A nanobody against a lipoyl-binding domain-containing protein from Polycladospora coralii

The surface covered by this nanobody is made largely of β-strands and the loops at their edges. It is chemically mixed, with charged and polar side chains lying among small residues and exposed hydrophobic ones. The target is a lipoyl-binding domain-containing protein from Polycladospora coralii, and the sequence shown may be a single domain of it.

Target: MIVRINRIKNSNSRGTIVEVASDYGTIEATWMGEVPDLQKLYDVEFDIPIKLRWGNEIKKSNHNSYSIYSFSESTCLIGKIVSSDRVDNCTLFKIGNSNVLLETIGEVYEAGSMIEVTTPEVLLYNTHV

Starting nanobody: QVKLEESGGGLVQAGGSLRLSCAASGSLGSIALMGWFRQAPGKEREFVADINLLTGNTYYADSVKGRFTIYRDNYKNTVYLQMNSLKPEDTAVYYCNALDAERGRLYWGQGTQVTVSS

The predicted pose of the binder on its target:
Amino acid sequence: MIVRINRIKNSNSRGTIVEVASDYGTIEATWMGEVPDLQKLYDVEFDIPIKLRWGNEIKKSNHNSYSIYSFSESTCLIGKIVSSDRVDNCTLFKIGNSNVLLETIGEVYEAGSMIEVTTPEVLLYNTHV
Amino acid sequence: QVKLEESGGGLVQAGGSLRLSCAASGSLGSIALMGWFRQAPGKEREFVADINLLTGNTYYADSVKGRFTIYRDNYKNTVYLQMNSLKPEDTAVYYCNALDAERGRLYWGQGTQVTVSS
Repeated sequence: MIVRINRIKNSNSRGTIVEVASDYGTIEATWMGEVPDLQKLYDVEFDIPIKLRWGNEIKKSNHNSYSIYSFSESTCLIGKIVSSDRVDNCTLFKIGNSNVLLETIGEVYEAGSMIEVTTPEVLLYNTHV
Repeated sequence: QVKLEESGGGLVQAGGSLRLSCAASGSLGSIALMGWFRQAPGKEREFVADINLLTGNTYYADSVKGRFTIYRDNYKNTVYLQMNSLKPEDTAVYYCNALDAERGRLYWGQGTQVTVSS
């Protein structure tokens, strides 16, 4: 996903807290690796470092468009299920053309469904592309 | 090529108001996000506000919420920053910014000086 860096905040135990803007919205996330430059554009991969429960952190969405936003102490990601593996409990989720691998618990929704994912933390990795 | 041209900067007393304009020209078809950053002397450039040209959604830095308003006119290629209740801390060069995620391009204007006197 292509992001602009709006602000570099403090650090946590994992990395640097940043505010990033994309076509789909603005979020607070943890930037992994070297501190980014506010004047540069980055292509990033998203990671959600927790297990997500169907019907709890993951709900069906009434929206038909991709969106990301932060509120309170959480981040919401609205996207589409690409595929799921019931054996490994992994779900491939997309926001626009960007894929995110989710580790999930419970009964999977149908591929092609729009979902809302709520997480306390999102990790960003520079793809260097 | 995209070109961004800022205008509307100047000298104003504390508590006063200014309106900045950013006119975009060139290949604009894939730009969805336009906004403003600012840089005070000896400080890093910082985010001020942006607007999504597709959705109309706005986002503000905490330091300007309630005082600044970003909006577009009938021409999708011009964005305004209304700055009210100006403080000396708002003194900076204000840069227009445009994000073209589809082309992987980030555009900056030349900047316009805003000076807020006591």

All structures, and the effect of every mutation, come from computation rather than measurement. Numbering runs sequentially along each chain and follows no antibody scheme.

At the start, target R4 forms a salt bridge with the binder's D50, hydrogen-bonds to N97 and lies against F37 and L106. Framework residues F37 and F47 cover target N6. In CDR2, N52 hydrogen-bonds to the backbone of target D23, while Y59 hydrogen-bonds to target E19 and rests on target E19 and T26. In CDR3, L99 meets target L41 and A101 meets target I2. Each step is made on the best design so far and compared with it.

Step 1. With G104→Y, predicted affinity rises. This CDR3 glycine only grazes target L41, whereas tyrosine lies against target I2, L41, Y42 and D43 and hydrogen-bonds to the backbone of L41. The ring probably helps by covering hydrophobic surface that glycine leaves open. The mutation is kept.

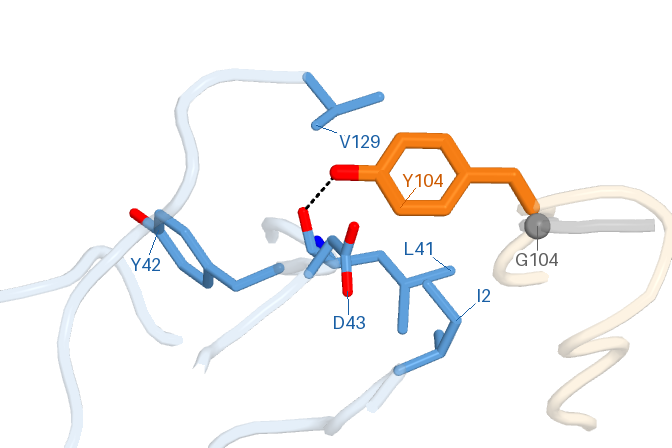
G104→Y beside target I2, L41, Y42 and D43, with the old side chain gray, the new one orange and target residues blue. In every panel, a dashed line is a polar contact in that particular model; some don't hold up in repeat predictions, and the text doesn't count them.

Step 2. D50→R is strongly disfavored by the calculation. The CDR2 aspartate pairs with target R4, and with arginine in its place the nanobody has no reliable placement. Setting a long, positive side chain opposite another is a likely cause. D50 stays.

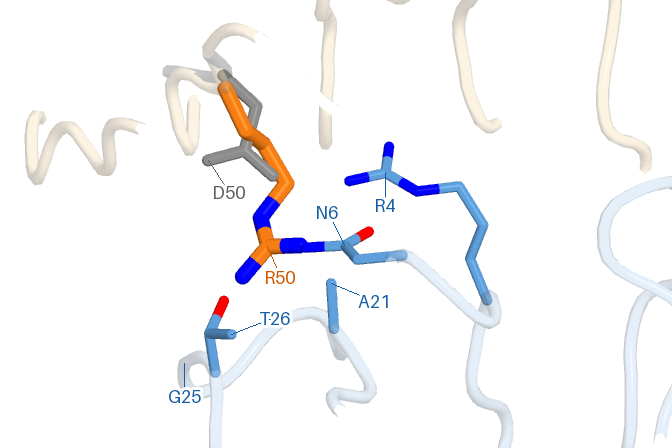
D50→R overlaid on the earlier pose, near target R4, N6 and T26.

Step 3. R105→Q leaves predicted affinity essentially unchanged. Both side chains merely brush target L41, which suggests that this CDR3 position contributes little. New contacts of binder L106 with target K40 and binder W108 with target Q39 bring no net benefit, and R105 is retained.

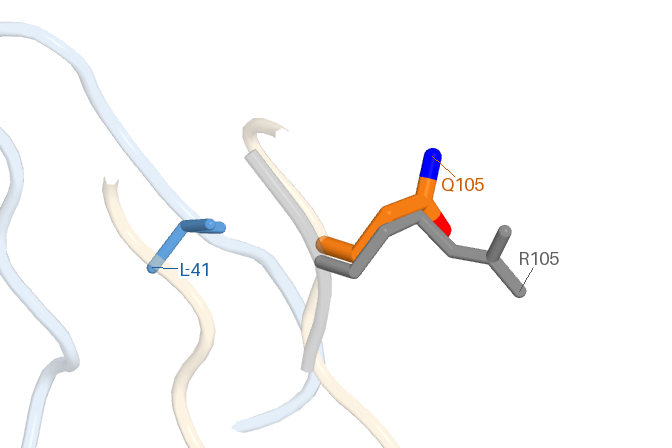
R105→Q next to target L41.

Step 4. Y59→S + A101→Y + R105→M comes out far behind in the prediction. Serine gives up the hold of Y59 on target E19 and T26. Y101 still meets target I2 and adds hydrogen bonds to the backbone of target S22 and D23, but binder N52 loses its own bond to D23. M105 is as peripheral as the arginine was. The loss cannot be assigned to any one mutation, and all are discarded.

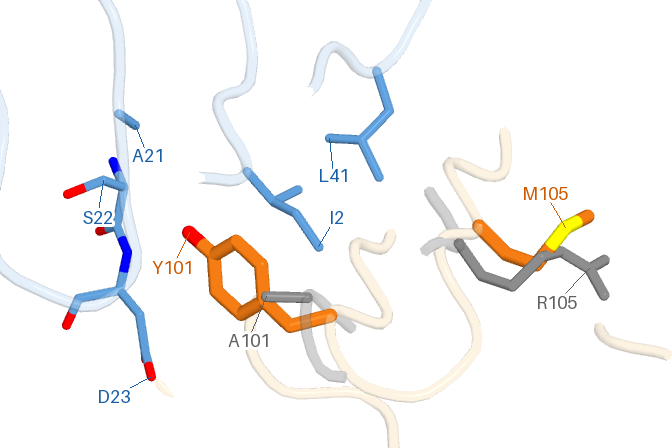
A101→Y and R105→M with target I2, S22, D23 and L41.

Step 5. I31→V makes no appreciable difference to the prediction. Neither residue at this CDR1 position keeps a steady contact with the target, so trimming a methyl group has little to act on. The mutation is not adopted here.

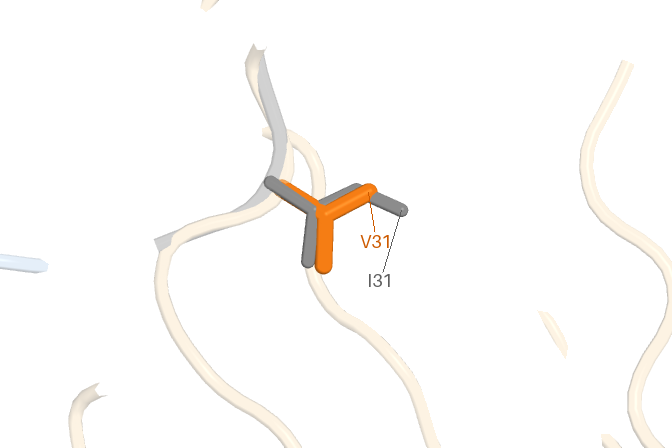
I31→V, with no target residue close enough to be drawn.

Step 6. For D50→S, predicted affinity falls sharply. Serine is small and neutral, unable to replace the salt bridge to target R4, and the model finds no dependable arrangement of the complex. Repulsion and bulk therefore cannot be the whole account of step 2, and the carboxylate itself appears to be needed. D50 remains.

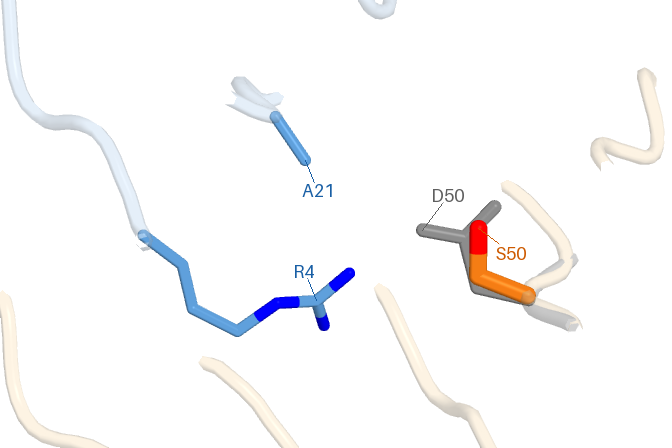
D50→S superimposed on the earlier pose, facing target R4 and A21.

Step 7. Y59→H + L99→E + R105→T is predicted to destabilize the complex severely. No convincing pose remains from which to read new contacts. The mutations replace the tyrosine on target E19 and T26, put a charge where leucine met target L41, and shorten the peripheral residue 105. Either of the first two could be costly, but their effects are not separated. None is kept.

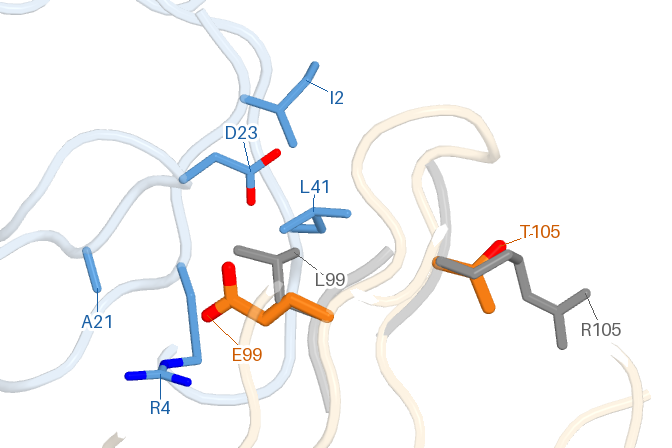
L99→E and R105→T laid onto the earlier pose, near target R4, D23 and L41.

Step 8. L33→N brings a large decrease in predicted affinity. The CDR1 leucine sits lightly against target R4, A21, S22 and D23. Asparagine gains a hydrogen bond to the backbone of S22, but binder Y59 loses target E19 and binder Y104 loses target Y42. The leucine may act as a spacer that keeps distant parts of the interface seated, and it is retained.

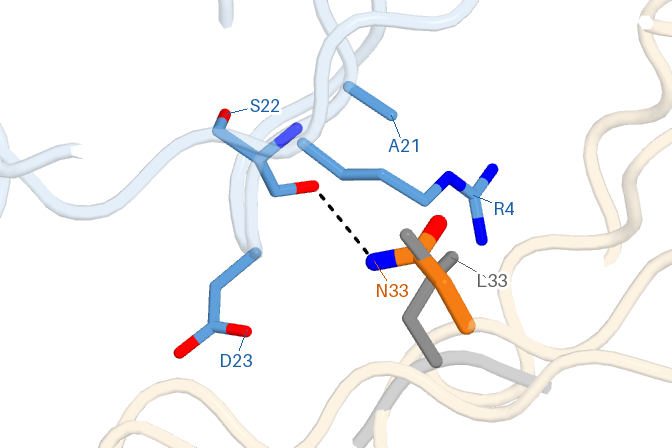
L33→N among target R4, A21, S22 and D23.

Step 9. The calculation weighs heavily against L33→F. Phenylalanine preserves hydrophobic character, yet the binding mode becomes uncertain. The ring may be too large for the space beside target A21, S22 and D23. Together with step 8, this suggests a site sensitive to both shape and polarity, despite the leucine's faint contacts. L33 stays.

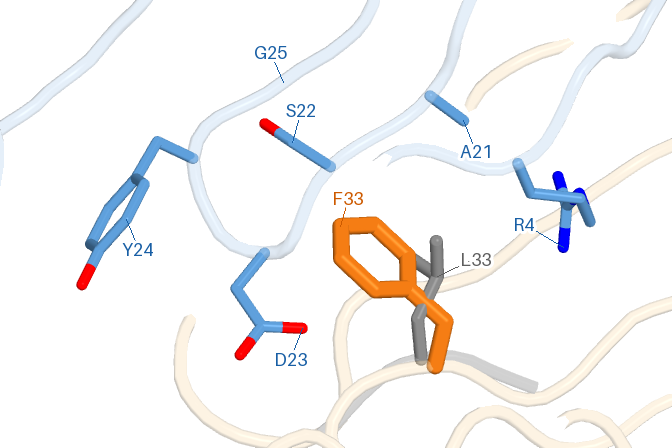
L33→F placed on the earlier pose, near target R4 and residues A21 to G25.

Step 10. A101→H comes out behind in the prediction. Histidine preserves this CDR3 position's contact with target I2 and also touches and hydrogen-bonds to target D23. These gains do not explain the decline, although a ring may fit poorly where a methyl group suffices. Alanine is kept.

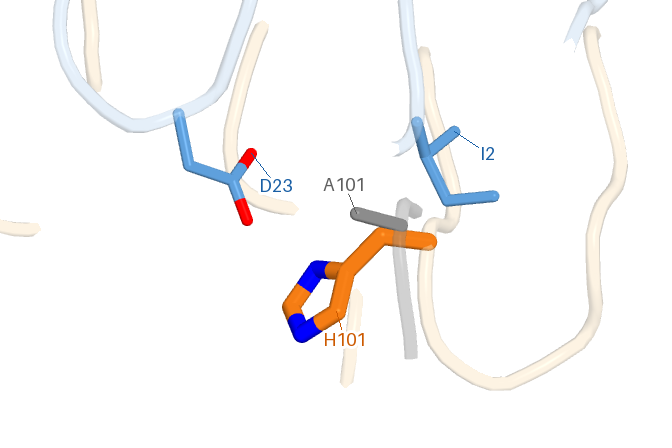
A101→H with target I2 and D23.

Step 11. Predicted affinity drops steeply with Y59→R. Arginine might seem a natural partner for target E19, but the nanobody no longer settles into a credible pose. Tyrosine offers both a hydroxyl for E19 and a rigid face for target E19 and T26, a combination that a flexible cation presumably cannot reproduce. Y59 remains.

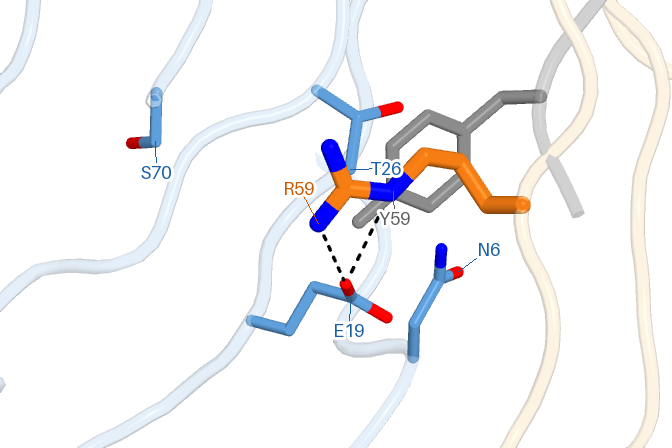
Y59→R near target N6, E19, T26 and S70.

Step 12. D50→W falls far behind the best design so far in the prediction. The salt bridge to target R4 is removed and no trustworthy pose emerges. An indole can stack against arginine, but here it seems no substitute for the charge and may also crowd the site. The mutation is dropped.

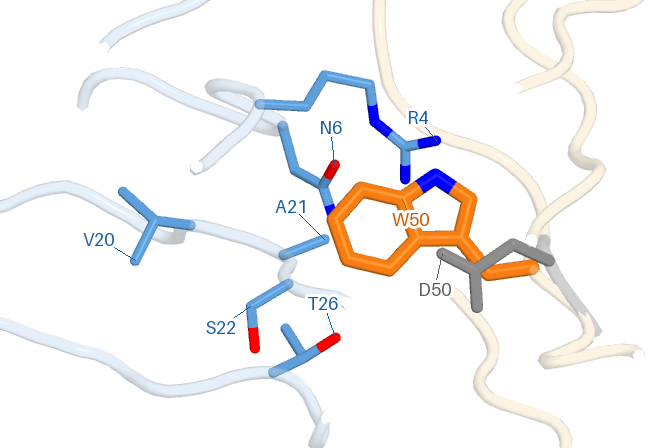
D50→W overlaid on the earlier pose, near target R4, N6, A21 and T26.

Step 13. D50→Y is predicted to destabilize the complex greatly. Tyrosine has a hydroxyl to offer target R4, yet again the placement is unresolved. Positive, small polar and aromatic replacements share the loss of a short, negative side chain, the simplest explanation for their common result. D50 is retained.

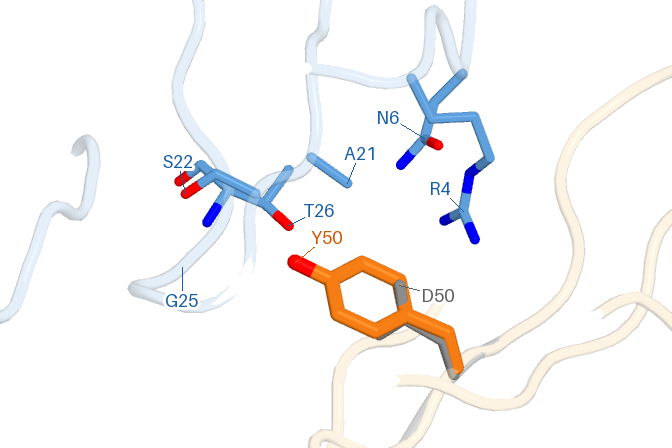
D50→Y set onto the earlier pose, near target R4, N6, G25 and T26.

Step 14. With D50→Q + Y59→S + L99→H, predicted affinity decreases markedly. The residues that met target R4, E19 and L41 change together, and no reliable pose is left. Losing the charge at 50 may be enough, judging by the single mutations, so little can be learned about histidine at 99. The set is discarded.

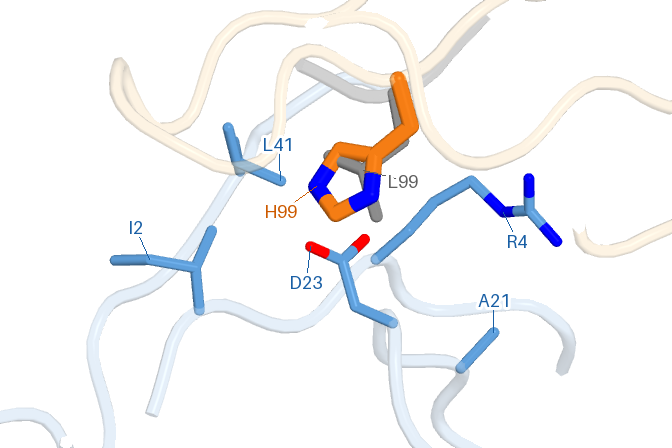
L99→H superimposed on the earlier pose, near target I2, R4, D23 and L41.

Step 15. N52→Y + Y59→F + Y104→W is disfavored by the calculation. Y52 trades the bond to the target D23 backbone for bonds to target T26 and the backbone of S22 and G25. F59 still rests on target T26 but, lacking a hydroxyl, lets go of E19. W104 covers target I2, L41, D43 and V129 without the bond to the L41 backbone. The lost bonds may outweigh the new ones, though no mutation is isolated. None is carried forward.

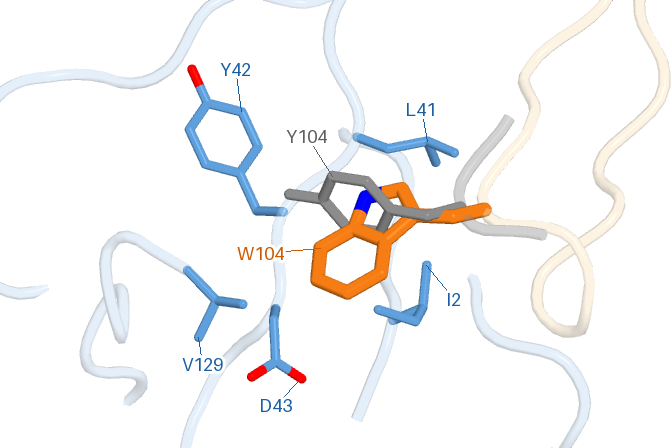
Y104→W beside target I2, L41, D43 and V129.

Step 16. A101→Y comes out far behind in the prediction. As in step 4, tyrosine hydrogen-bonds to the backbone of target S22 and D23 while binder N52 loses its bond to D23. Binder Y104 also lets go of target L41. The ring seems to win its contacts by displacing others, and this mutation alone could account for step 4. With histidine also disfavored, position 101 appears to need a small residue. Alanine stays.

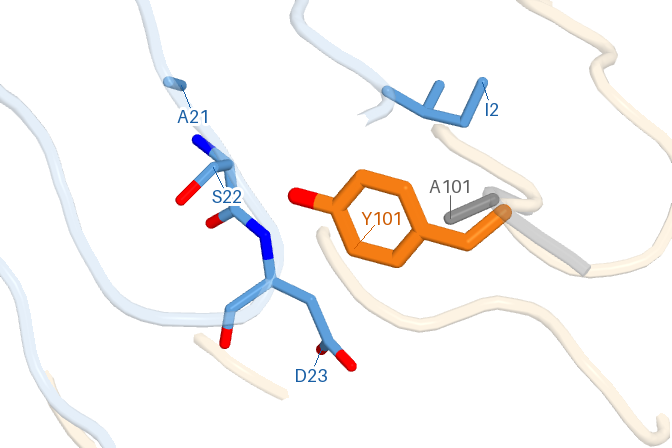
A101→Y with target I2, A21, S22 and D23.

Step 17. With I31→V + Y104→R + L106→F, predicted affinity increases. V31 remains away from the target. R104 keeps the contact with target I2 and hydrogen-bonds to the backbone of V129, the last target residue shown, while F106 extends the leucine's coverage of target R4 and L41 to Q39. The pose shifts, so that binder D50 exchanges its salt bridge with target R4 for a hydrogen bond to target T26 and binder L99 leaves target L41. Binder F37 reaches target Q39, and binder N57 reaches target Y69. Since I31→V was neutral alone, the CDR3 mutations are the likelier cause, but their shares are unknown. All three are kept.

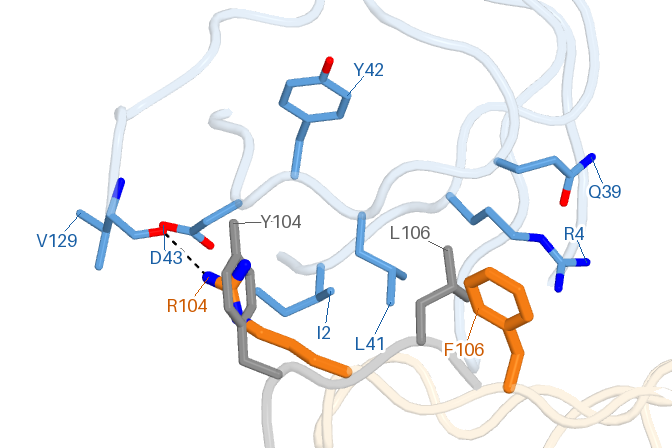
Y104→R and L106→F with target I2, R4, Q39, L41 and V129.

Step 18. N52→V comes out ahead in the prediction. The CDR2 asparagine hydrogen-bonds to the backbone of target D23, whereas valine only skims target D23, Y24 and G25. Giving up a bond does not explain a gain, but a compact nonpolar residue may let this target loop settle more comfortably in the shifted pose. The mutation is kept.

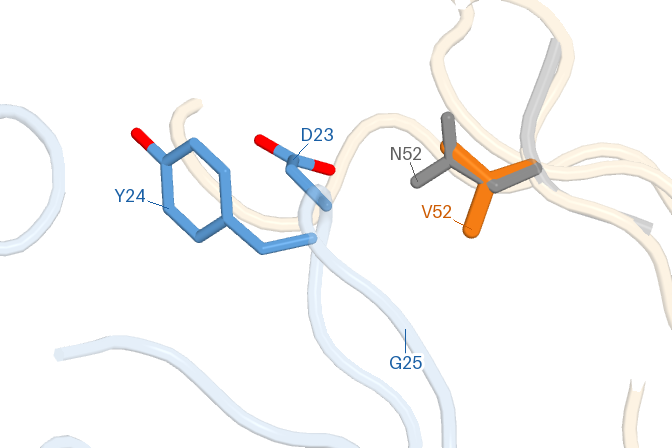
N52→V beside target D23, Y24 and G25.

The best design overall carries I31→V + N52→V + G104→R + L106→F. Its predicted affinity is far above that of the start, and its interface is modelled with confidence.

Final nanobody: QVKLEESGGGLVQAGGSLRLSCAASGSLGSVALMGWFRQAPGKEREFVADIVLLTGNTYYADSVKGRFTIYRDNYKNTVYLQMNSLKPEDTAVYYCNALDAERRRFYWGQGTQVTVSS

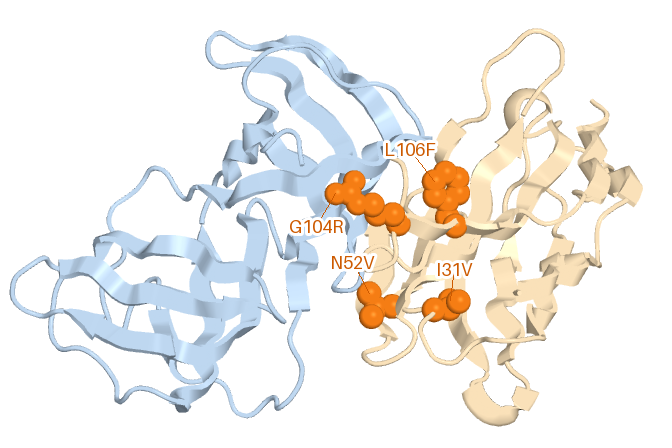
The final complex, with the target pale blue, the binder pale orange and the side chains that differ from the start as orange spheres.

The predictions favor a binder that surrounds target R4 with aromatic faces and a polar partner, supplied here by F37, F106 and N97, with F47 covering the neighboring target N6. They favor aspartate at binder position 50, which bonds to target T26 in the final pose, although its replacements were tested only while it paired with R4. Tyrosine is preferred at 59, with its hydroxyl on target E19 and its ring against target T26 and I27. Binder D62 adds a salt bridge to target K9, a contact no step tests.

Around target I2, Q39, L41 and V129, the predictions favor a large residue at binder position 104, either tyrosine or, together with F106, arginine. Along target A21 to G25 they favor modest aliphatic side chains: L33, V52 and A101. L99 also lies there in the final pose, and the backbone of binder A101 and E102 provides hydrogen bonds to target D23. Binder positions 31 and 105 appear tolerant of the mild changes tried. The changes to avoid are removing the carboxylate at 50, exchanging the tyrosine at 59 for arginine, making 33 polar or aromatic, and putting a ring at 101, even when the new side chain gains a hydrogen bond.